The target is the Fe-S cluster assembly protein HesB.

Target sequence: MLTLTENASTIIKTITGSGEESETSGLRISSETSDSPDLSVAAAGGPEPSDQVIEEGGARVFLEENAAVTLDDKVLDAQVDSSGAVQFTLIQQAS

Starting minibinder sequence: SMSMLIILALFARFKMIFNSVGGSLEKFEEAIKKKFRGHLKKVKKFMEELKKELKGTDSEEMVDIILKILEKNN

Computed backbone of the complex, before any changes:
Amino acid sequence: MLTLTENASTIIKTITGSGEESETSGLRISSETSDSPDLSVAAAGGPEPSDQVIEEGGARVFLEENAAVTLDDKVLDAQVDSSGAVQFTLIQQAS
Amino acid sequence: SMSMLIILALFARFKMIFNSVGGSLEKFEEAIKKKFRGHLKKVKKFMEELKKELKGTDSEEMVDIILKILEKNN
Repeated sequence: MLTLTENASTIIKTITGSGEESETSGLRISSETSDSPDLSVAAAGGPEPSDQVIEEGGARVFLEENAAVTLDDKVLDAQVDSSGAVQFTLIQQAS
Repeated sequence: SMSMLIILALFARFKMIFNSVGGSLEKFEEAIKKKFRGHLKKVKKFMEELKKELKGTDSEEMVDIILKILEKNN
């Protein structure tokens, strides 16, 4: 199951937690296939009906069905650069 | 540090809001007032610290716009 670094949890909570939807909002990750390294990431007000929901460190991540398969053995990390751009990276879970 | 991570994440949040209103400064100001009600002083302090870090960079202008809005509404 996907896990989050402390940095990723902090960033996701901060960029998605505001306003009226803050209790249900999160980061949605989706893919067209489980074989592709290409993932789409977007803020969302809540999960889609079939999404896997991960809550960690106050952050919510919603995984589309293909993304859930692709990310099952990964750790999600994040950084923010000085321009305000968020960079997400995937790390293989340690055995 | 964790403080700078939070400050940069707030900057990212502001840029996302600005883009969500199509770059309209009037709508951006209204969104900031609503989303950060009750926290404007704390957020202003964070943006003042960010300005020191980003002085002389391309990002400084957006931080100045944010600071003007936060000062106007304190």

All structures and outcomes here come from computation, and none has been measured in an experiment.

Problem: The starting design is the first reference. In its helix 1, Ala12 rests against target Gly84. What does p.Ala12Leu do?

Solution: The variant is a poorer predicted binder, and the reference stands. Leu12 cannot be placed reliably, but a likely reason is that the space beside Gly84 suits a methyl group better than a bulky side chain.

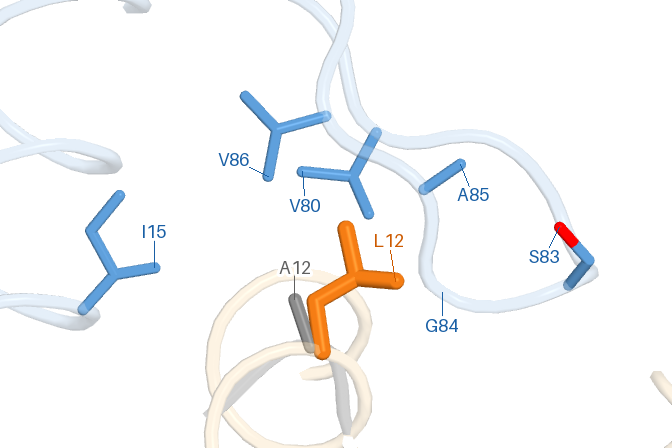
The p.Ala12Leu variant is laid onto the reference pose near target Ile15, Val80, Gly84 and Val86, with the old side chain gray, the new one orange and target residues blue. In every panel, a dashed line is a polar contact in that particular model; the text follows the consensus of the predictions, so the two can differ.

Problem: Binder Ser59, in helix 4, hydrogen-bonds to the backbone of target Ser82. How does p.Ser59Tyr fare?

Solution: It is inferior by the score and is dropped. Its contacts are uncertain, though a large ring may fit poorly where serine approaches the target loop.

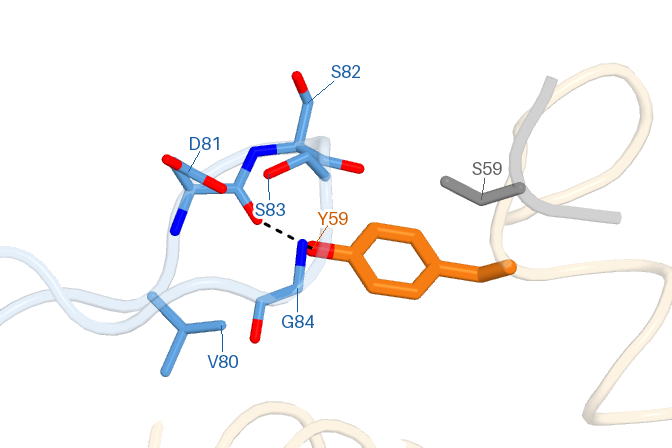
The p.Ser59Tyr edit is shown with target Asp81, Ser82 and Ser83.

Problem: Phe11, in binder helix 1, lies against target Ser83 and Gly84. What follows from p.Phe11Ile?

Solution: Predicted binding weakens, so Phe11 stays. No dependable arrangement emerges for isoleucine. A flat ring plausibly covers these small target residues better than a branched chain does.

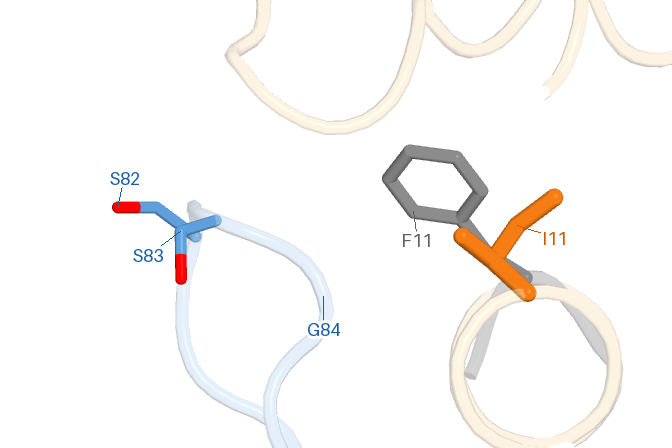
Target Ser82, Ser83 and Gly84 appear beside p.Phe11Ile.

Problem: Ile6, also in helix 1, only grazes target Thr10. What is the effect of p.Ile6Glu?

Solution: The variant is superior by the score and becomes the reference. Glu6 brushes target Thr10 and Thr14. Elsewhere, binder Leu8 gains contact with target Asp81 and binder Arg13 forms a salt bridge with target Glu21, while binder Met2 leaves the target's own Glu6. Glutamate may suit this interface edge and let the helix settle differently.

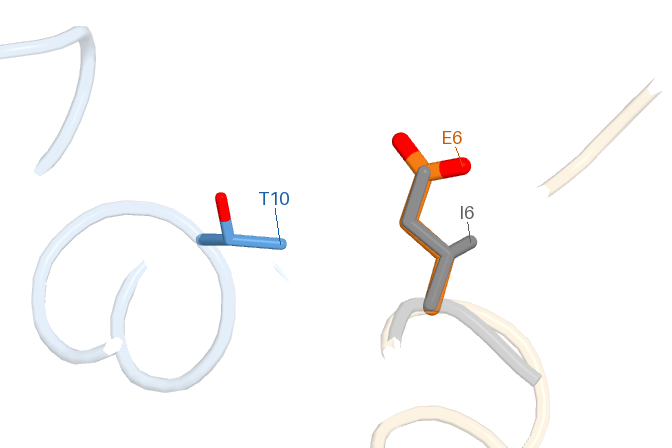
The p.Ile6Glu edit is drawn with target Thr10.

Problem: His39 sits in a binder loop and makes no lasting contact with the target. How does p.His39Arg compare?

Solution: This step gives a better predicted binder, and Arg39 joins Glu6 in the reference. Arg39 lies against target Glu20 and forms a salt bridge with it, suggesting that length and positive charge both help. Binder Lys35 also meets target Glu21, and binder Arg13 recovers a hydrogen bond to the backbone of target Ile15.

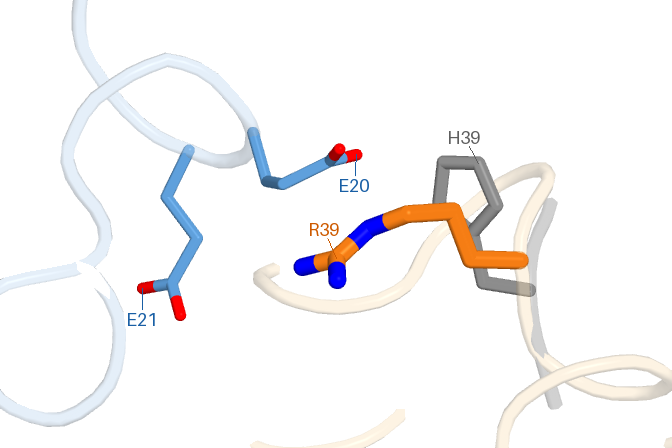
Target Glu20 and Glu21 accompany p.His39Arg.

Problem: In the current reference, binder Ser59 only skims target Ser82 and Ser83. What happens with p.Ser59Gln?

Solution: The result is inferior by the score and is set aside. Gln59 and binder Lys15 both press against target Ser83, but binder Phe11 loses target Gly84. Like tyrosine, glutamine may be large enough to disturb the fit around this loop.

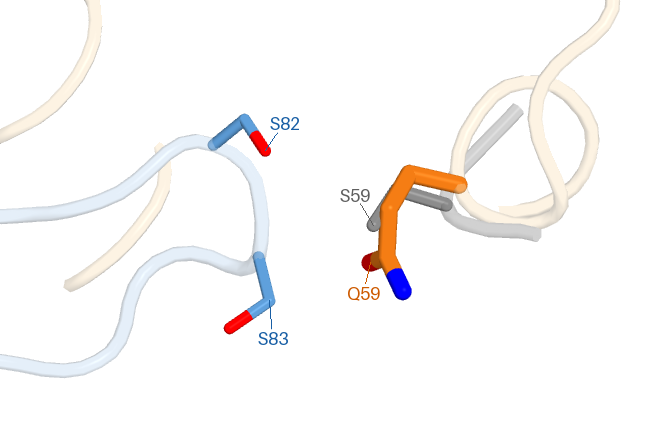
The p.Ser59Gln edit appears with target Ser82 and Ser83.

Problem: Arg13, in binder helix 1, lies against target Ile15, hydrogen-bonds to its backbone and pairs with target Glu21. What does p.Arg13Asn do?

Solution: It makes a far poorer predicted binder, and Arg13 is kept. The new contacts are unresolved, but asparagine, short and neutral, probably cannot reproduce arginine's combination of packing, hydrogen bonding and charge pairing.

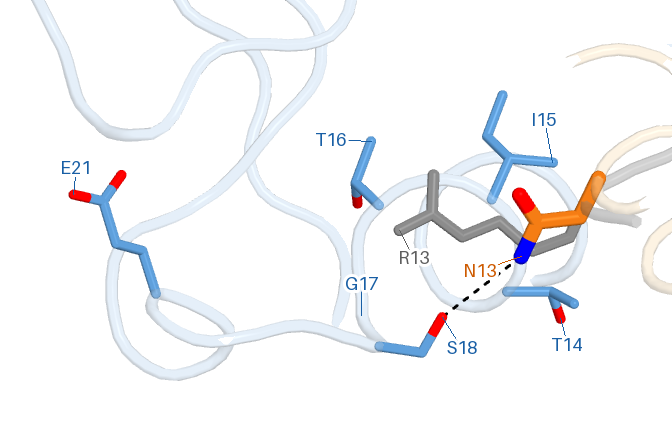
The p.Arg13Asn edit is shown near target Thr14, Ile15, Ser18 and Glu21.

Problem: Phe46, in binder helix 3, has no persistent target contact. What comes of p.Phe46Ala?

Solution: The variant is superior by the score, so Ala46 is carried forward. It has no regular target partner either, and binder Leu8 loses its contact with target Asp81. The contacts do not explain the gain.

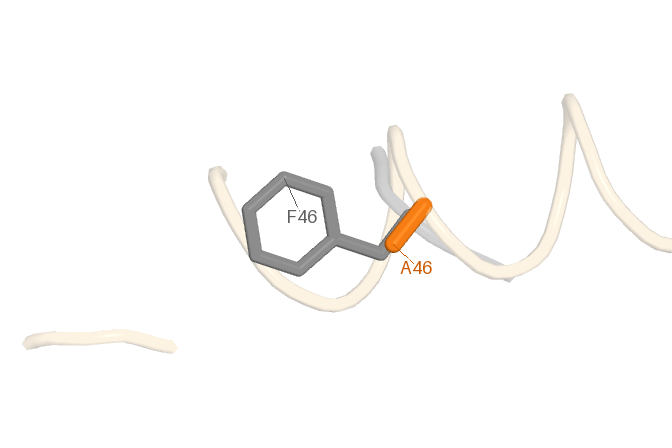
The p.Phe46Ala edit is shown with no target residue close enough to draw.

Problem: Binder Arg13 still engages target Ile15 and Glu21. How does p.Arg13Tyr turn out?

Solution: It is far inferior by the score and is discarded. Tyr13 has no trustworthy placement. Since both a small and a large neutral replacement fare badly, the position seems to need arginine's charge and flexible reach.

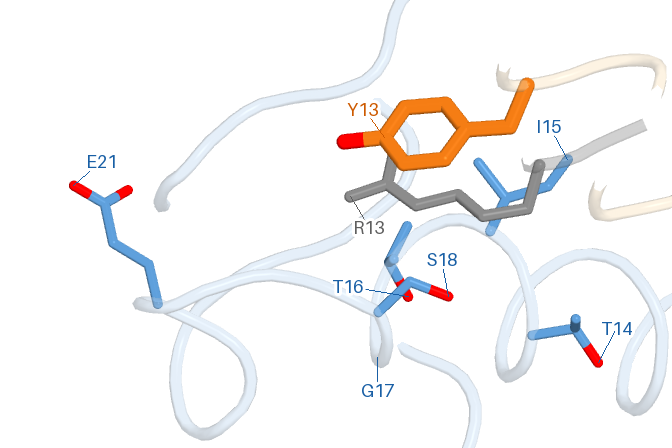
Target Thr14, Ile15, Ser18 and Glu21 are drawn around p.Arg13Tyr.

Problem: Leu10, in binder helix 1, leans on target Thr14. What is the result of p.Leu10Asp?

Solution: Predicted binding falls sharply, and Leu10 remains. The geometry is uncertain, but aspartate presumably removes nonpolar cover from the threonine's methyl group and brings a charge that is costly to shield from water.

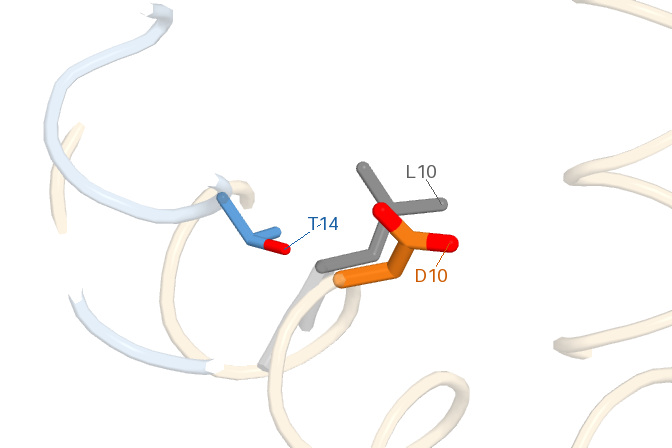
The p.Leu10Asp edit appears beside target Thr14.

Problem: Ala9, in the same helix, nestles against target Ile11 and Thr14. What does p.Ala9Leu bring?

Solution: A much poorer predicted binder results, leaving the reference unchanged. Leucine's contacts cannot be assigned with confidence. The binder and target helices probably approach too closely here to admit its extra bulk.

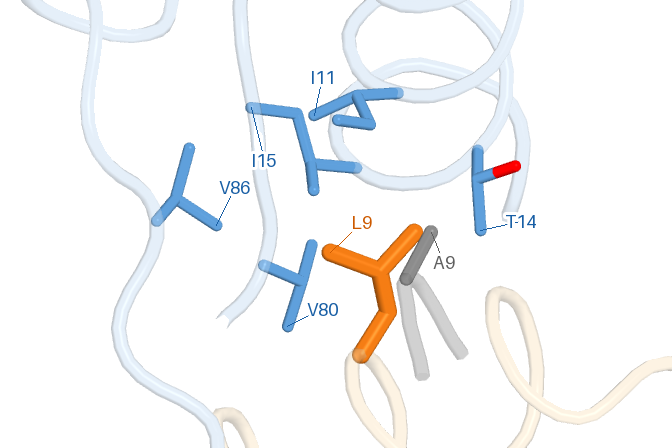
The p.Ala9Leu edit is shown among target Ile11, Thr14, Ile15, Val80 and Val86.

Problem: Phe36, in binder helix 2, makes only glancing contact with target Glu21. How does p.Phe36Asn fare?

Solution: The variant is far inferior by the score and is not kept. Asn36 has no stable target contact, and binder Arg39 stops packing against target Glu20. The ring may support the binder structure that positions Arg39.

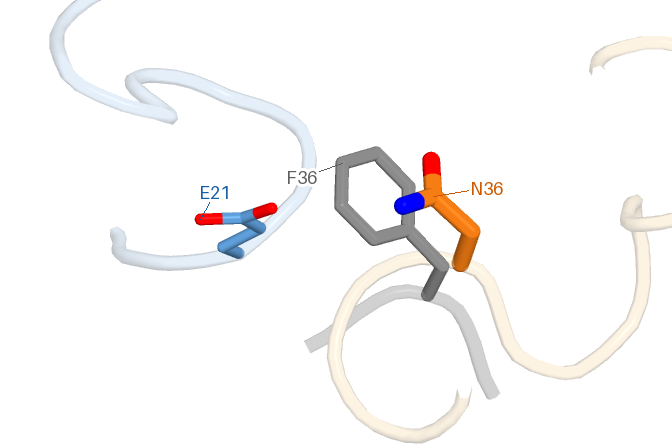
Target Glu21 is drawn with p.Phe36Asn.

Problem: Leu5, early in binder helix 1, touches target Asn7, Thr10 and Ile11. What follows from p.Leu5Pro?

Solution: This step yields a far poorer predicted binder, so Leu5 stays. Pro5 maintains none of those contacts. Proline lacks leucine's reach and, having no backbone amide hydrogen, may also unsettle the helix.

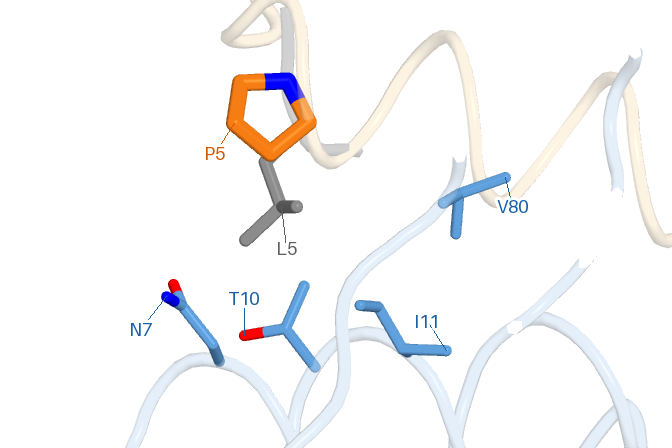
The p.Leu5Pro edit appears with target Asn7, Thr10, Ile11 and Val80.

Problem: Lys35, in binder helix 2, rests against target Glu21 and forms a salt bridge with it. What does p.Lys35Ile change?

Solution: The two designs are about level by the score, and the reference keeps Lys35. Ile35 still touches Glu21, while binder Arg39 picks up a salt bridge to that glutamate, which may make up for the lost one.

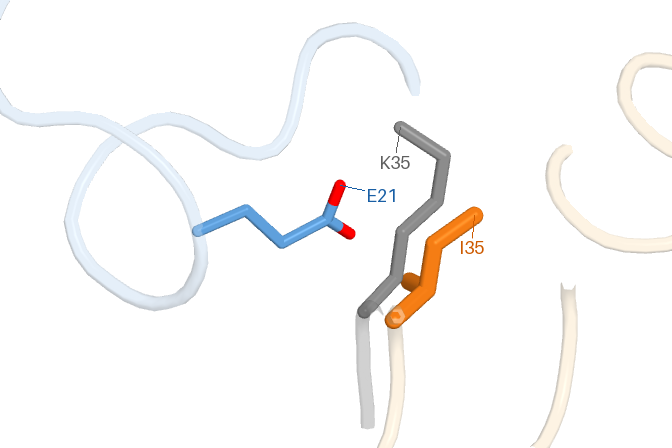
The p.Lys35Ile edit is shown next to target Glu21.

Problem: Lys15, in binder helix 1, donates a hydrogen bond to the backbone of target Ser83. How does p.Lys15Glu compare?

Solution: It is much inferior by the score and is dropped. Glu15 merely brushes target Ser83 and Gly84. A carboxylate cannot donate a hydrogen bond to a backbone carbonyl, which likely contributes to the loss.

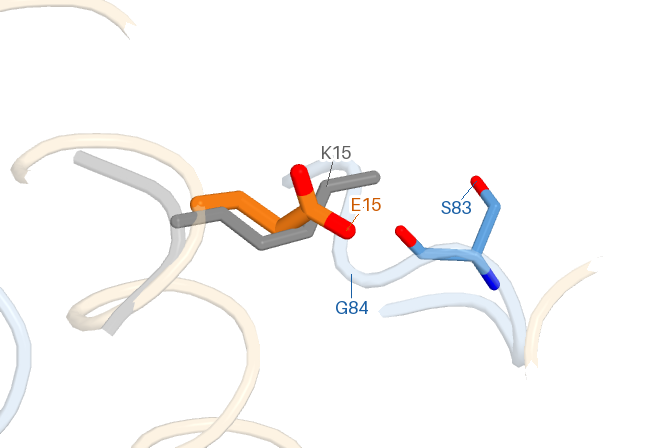
Target Ser83 and Gly84 appear alongside p.Lys15Glu.

Problem: Met47, in binder helix 3, has no consistent partner on the target. What happens with p.Met47Phe?

Solution: Predicted binding is essentially unchanged, and Met47 is retained. Phe47 likewise stays out of the interface, and the site appears to accept either large nonpolar residue.

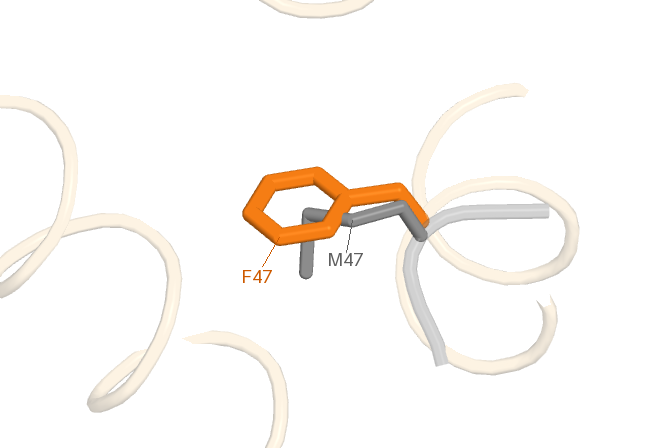
The p.Met47Phe edit is drawn without target residues, as none lies close enough.

Problem: Binder Arg39 reaches from its loop to lie against target Glu20 and pair with its charge. What is the effect of p.Arg39Asn?

Solution: The variant is a poorer predicted binder, so Arg39 stays. Asn39 hydrogen-bonds to Glu20, but the packing and salt bridge are gone. Together with the histidine comparison, this suggests a preference for a long, positive side chain.

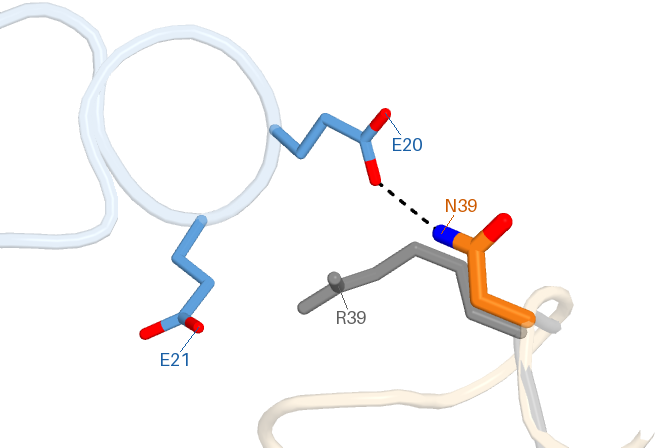
The p.Arg39Asn edit is shown with target Glu20 and Glu21.

Problem: Binder Ala12 still sits against target Gly84. What comes of p.Ala12His?

Solution: By the score it is far inferior, and Ala12 is kept. His12 touches target Ile15, Gly84 and Val86 and hydrogen-bonds to the Gly84 backbone. Binder Leu8 adds contacts with target Asp81 and Ser82, as does binder Lys15 with target Gly84. These additions do not explain the loss. As with leucine here, bulk may strain a close fit.

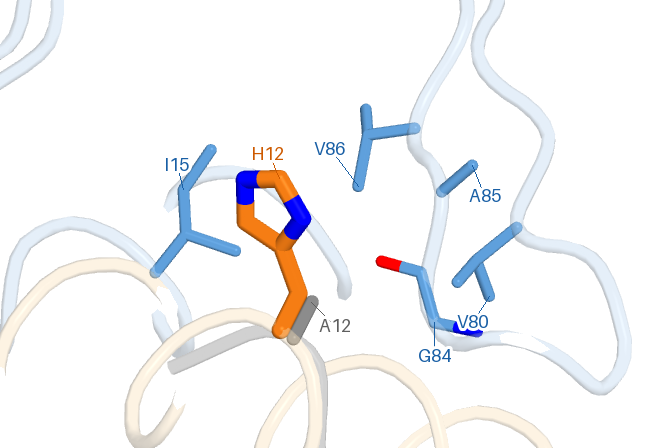
Target Ile15, Val80, Gly84 and Val86 are drawn around p.Ala12His.

Problem: Asp58, in binder helix 4, makes no sustained contact with the target. How does p.Asp58Pro turn out?

Solution: It roughly ties with the reference by the score and is not adopted. Pro58 also stays clear of the target, which may be why the edit matters little.

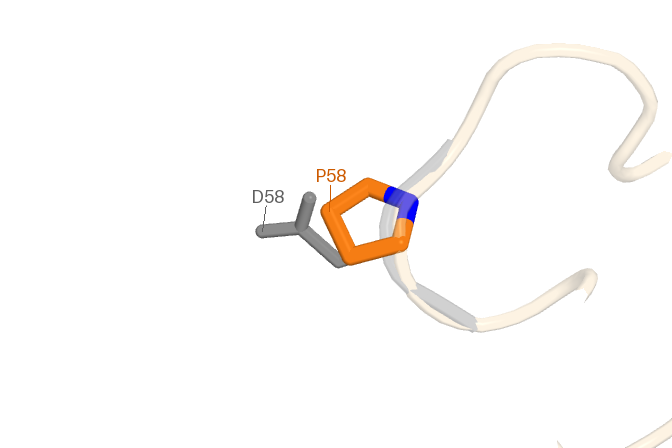
The p.Asp58Pro edit appears with no target residue within drawing range.

The best design overall is the last reference, p.Ile6Glu + p.His39Arg + p.Phe46Ala, a far better predicted binder than the start.

Final sequence: SMSMLEILALFARFKMIFNSVGGSLEKFEEAIKKKFRGRLKKVKKAMEELKKELKGTDSEEMVDIILKILEKNN

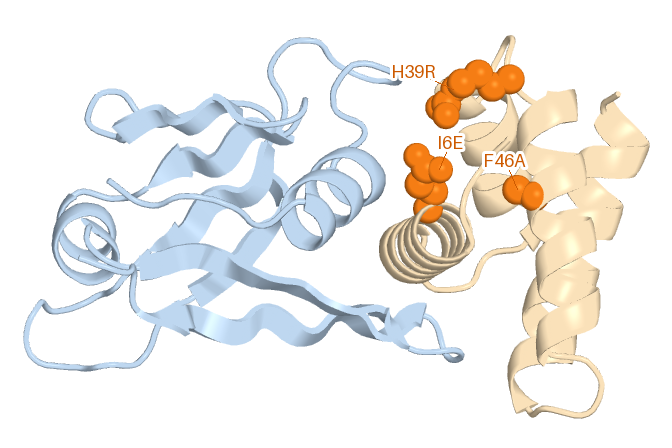
The whole final complex is shown with the target pale blue, the binder pale orange and the side chains that differ from the start as orange spheres.

The predictions favor a binder whose helix 1 carries most of the interface. Nonpolar Leu5 and Leu10 cover the target helix between Asn7 and Thr14, and aromatic Phe11 covers target Ser83 and Gly84. Binder positions 9 and 12 do best as small alanines. Binder Leu8, Met16 and Leu54 meet target Val80, Ile15 and Ser82, respectively, although no step tests them.

Long, positive side chains are favored around this nonpolar patch: binder Arg13 for target Ile15 and Glu21, binder Lys15 for the backbone of target Ser83, and binder Arg39 for target Glu20. The charge at binder position 35 appears dispensable with Arg39 present. At or beyond the interface edge, the predictions prefer binder Glu6, Phe36, Ala46 and a small Ser59.

The binder edits to avoid, by these predictions, are added bulk at 9, 12 or 59, proline at 5, acidic residues at 10 or 15, neutral replacements at 13 or 39, and loss of the ring at 11 or 36. Extra contacts alone do not ensure a better predicted binder.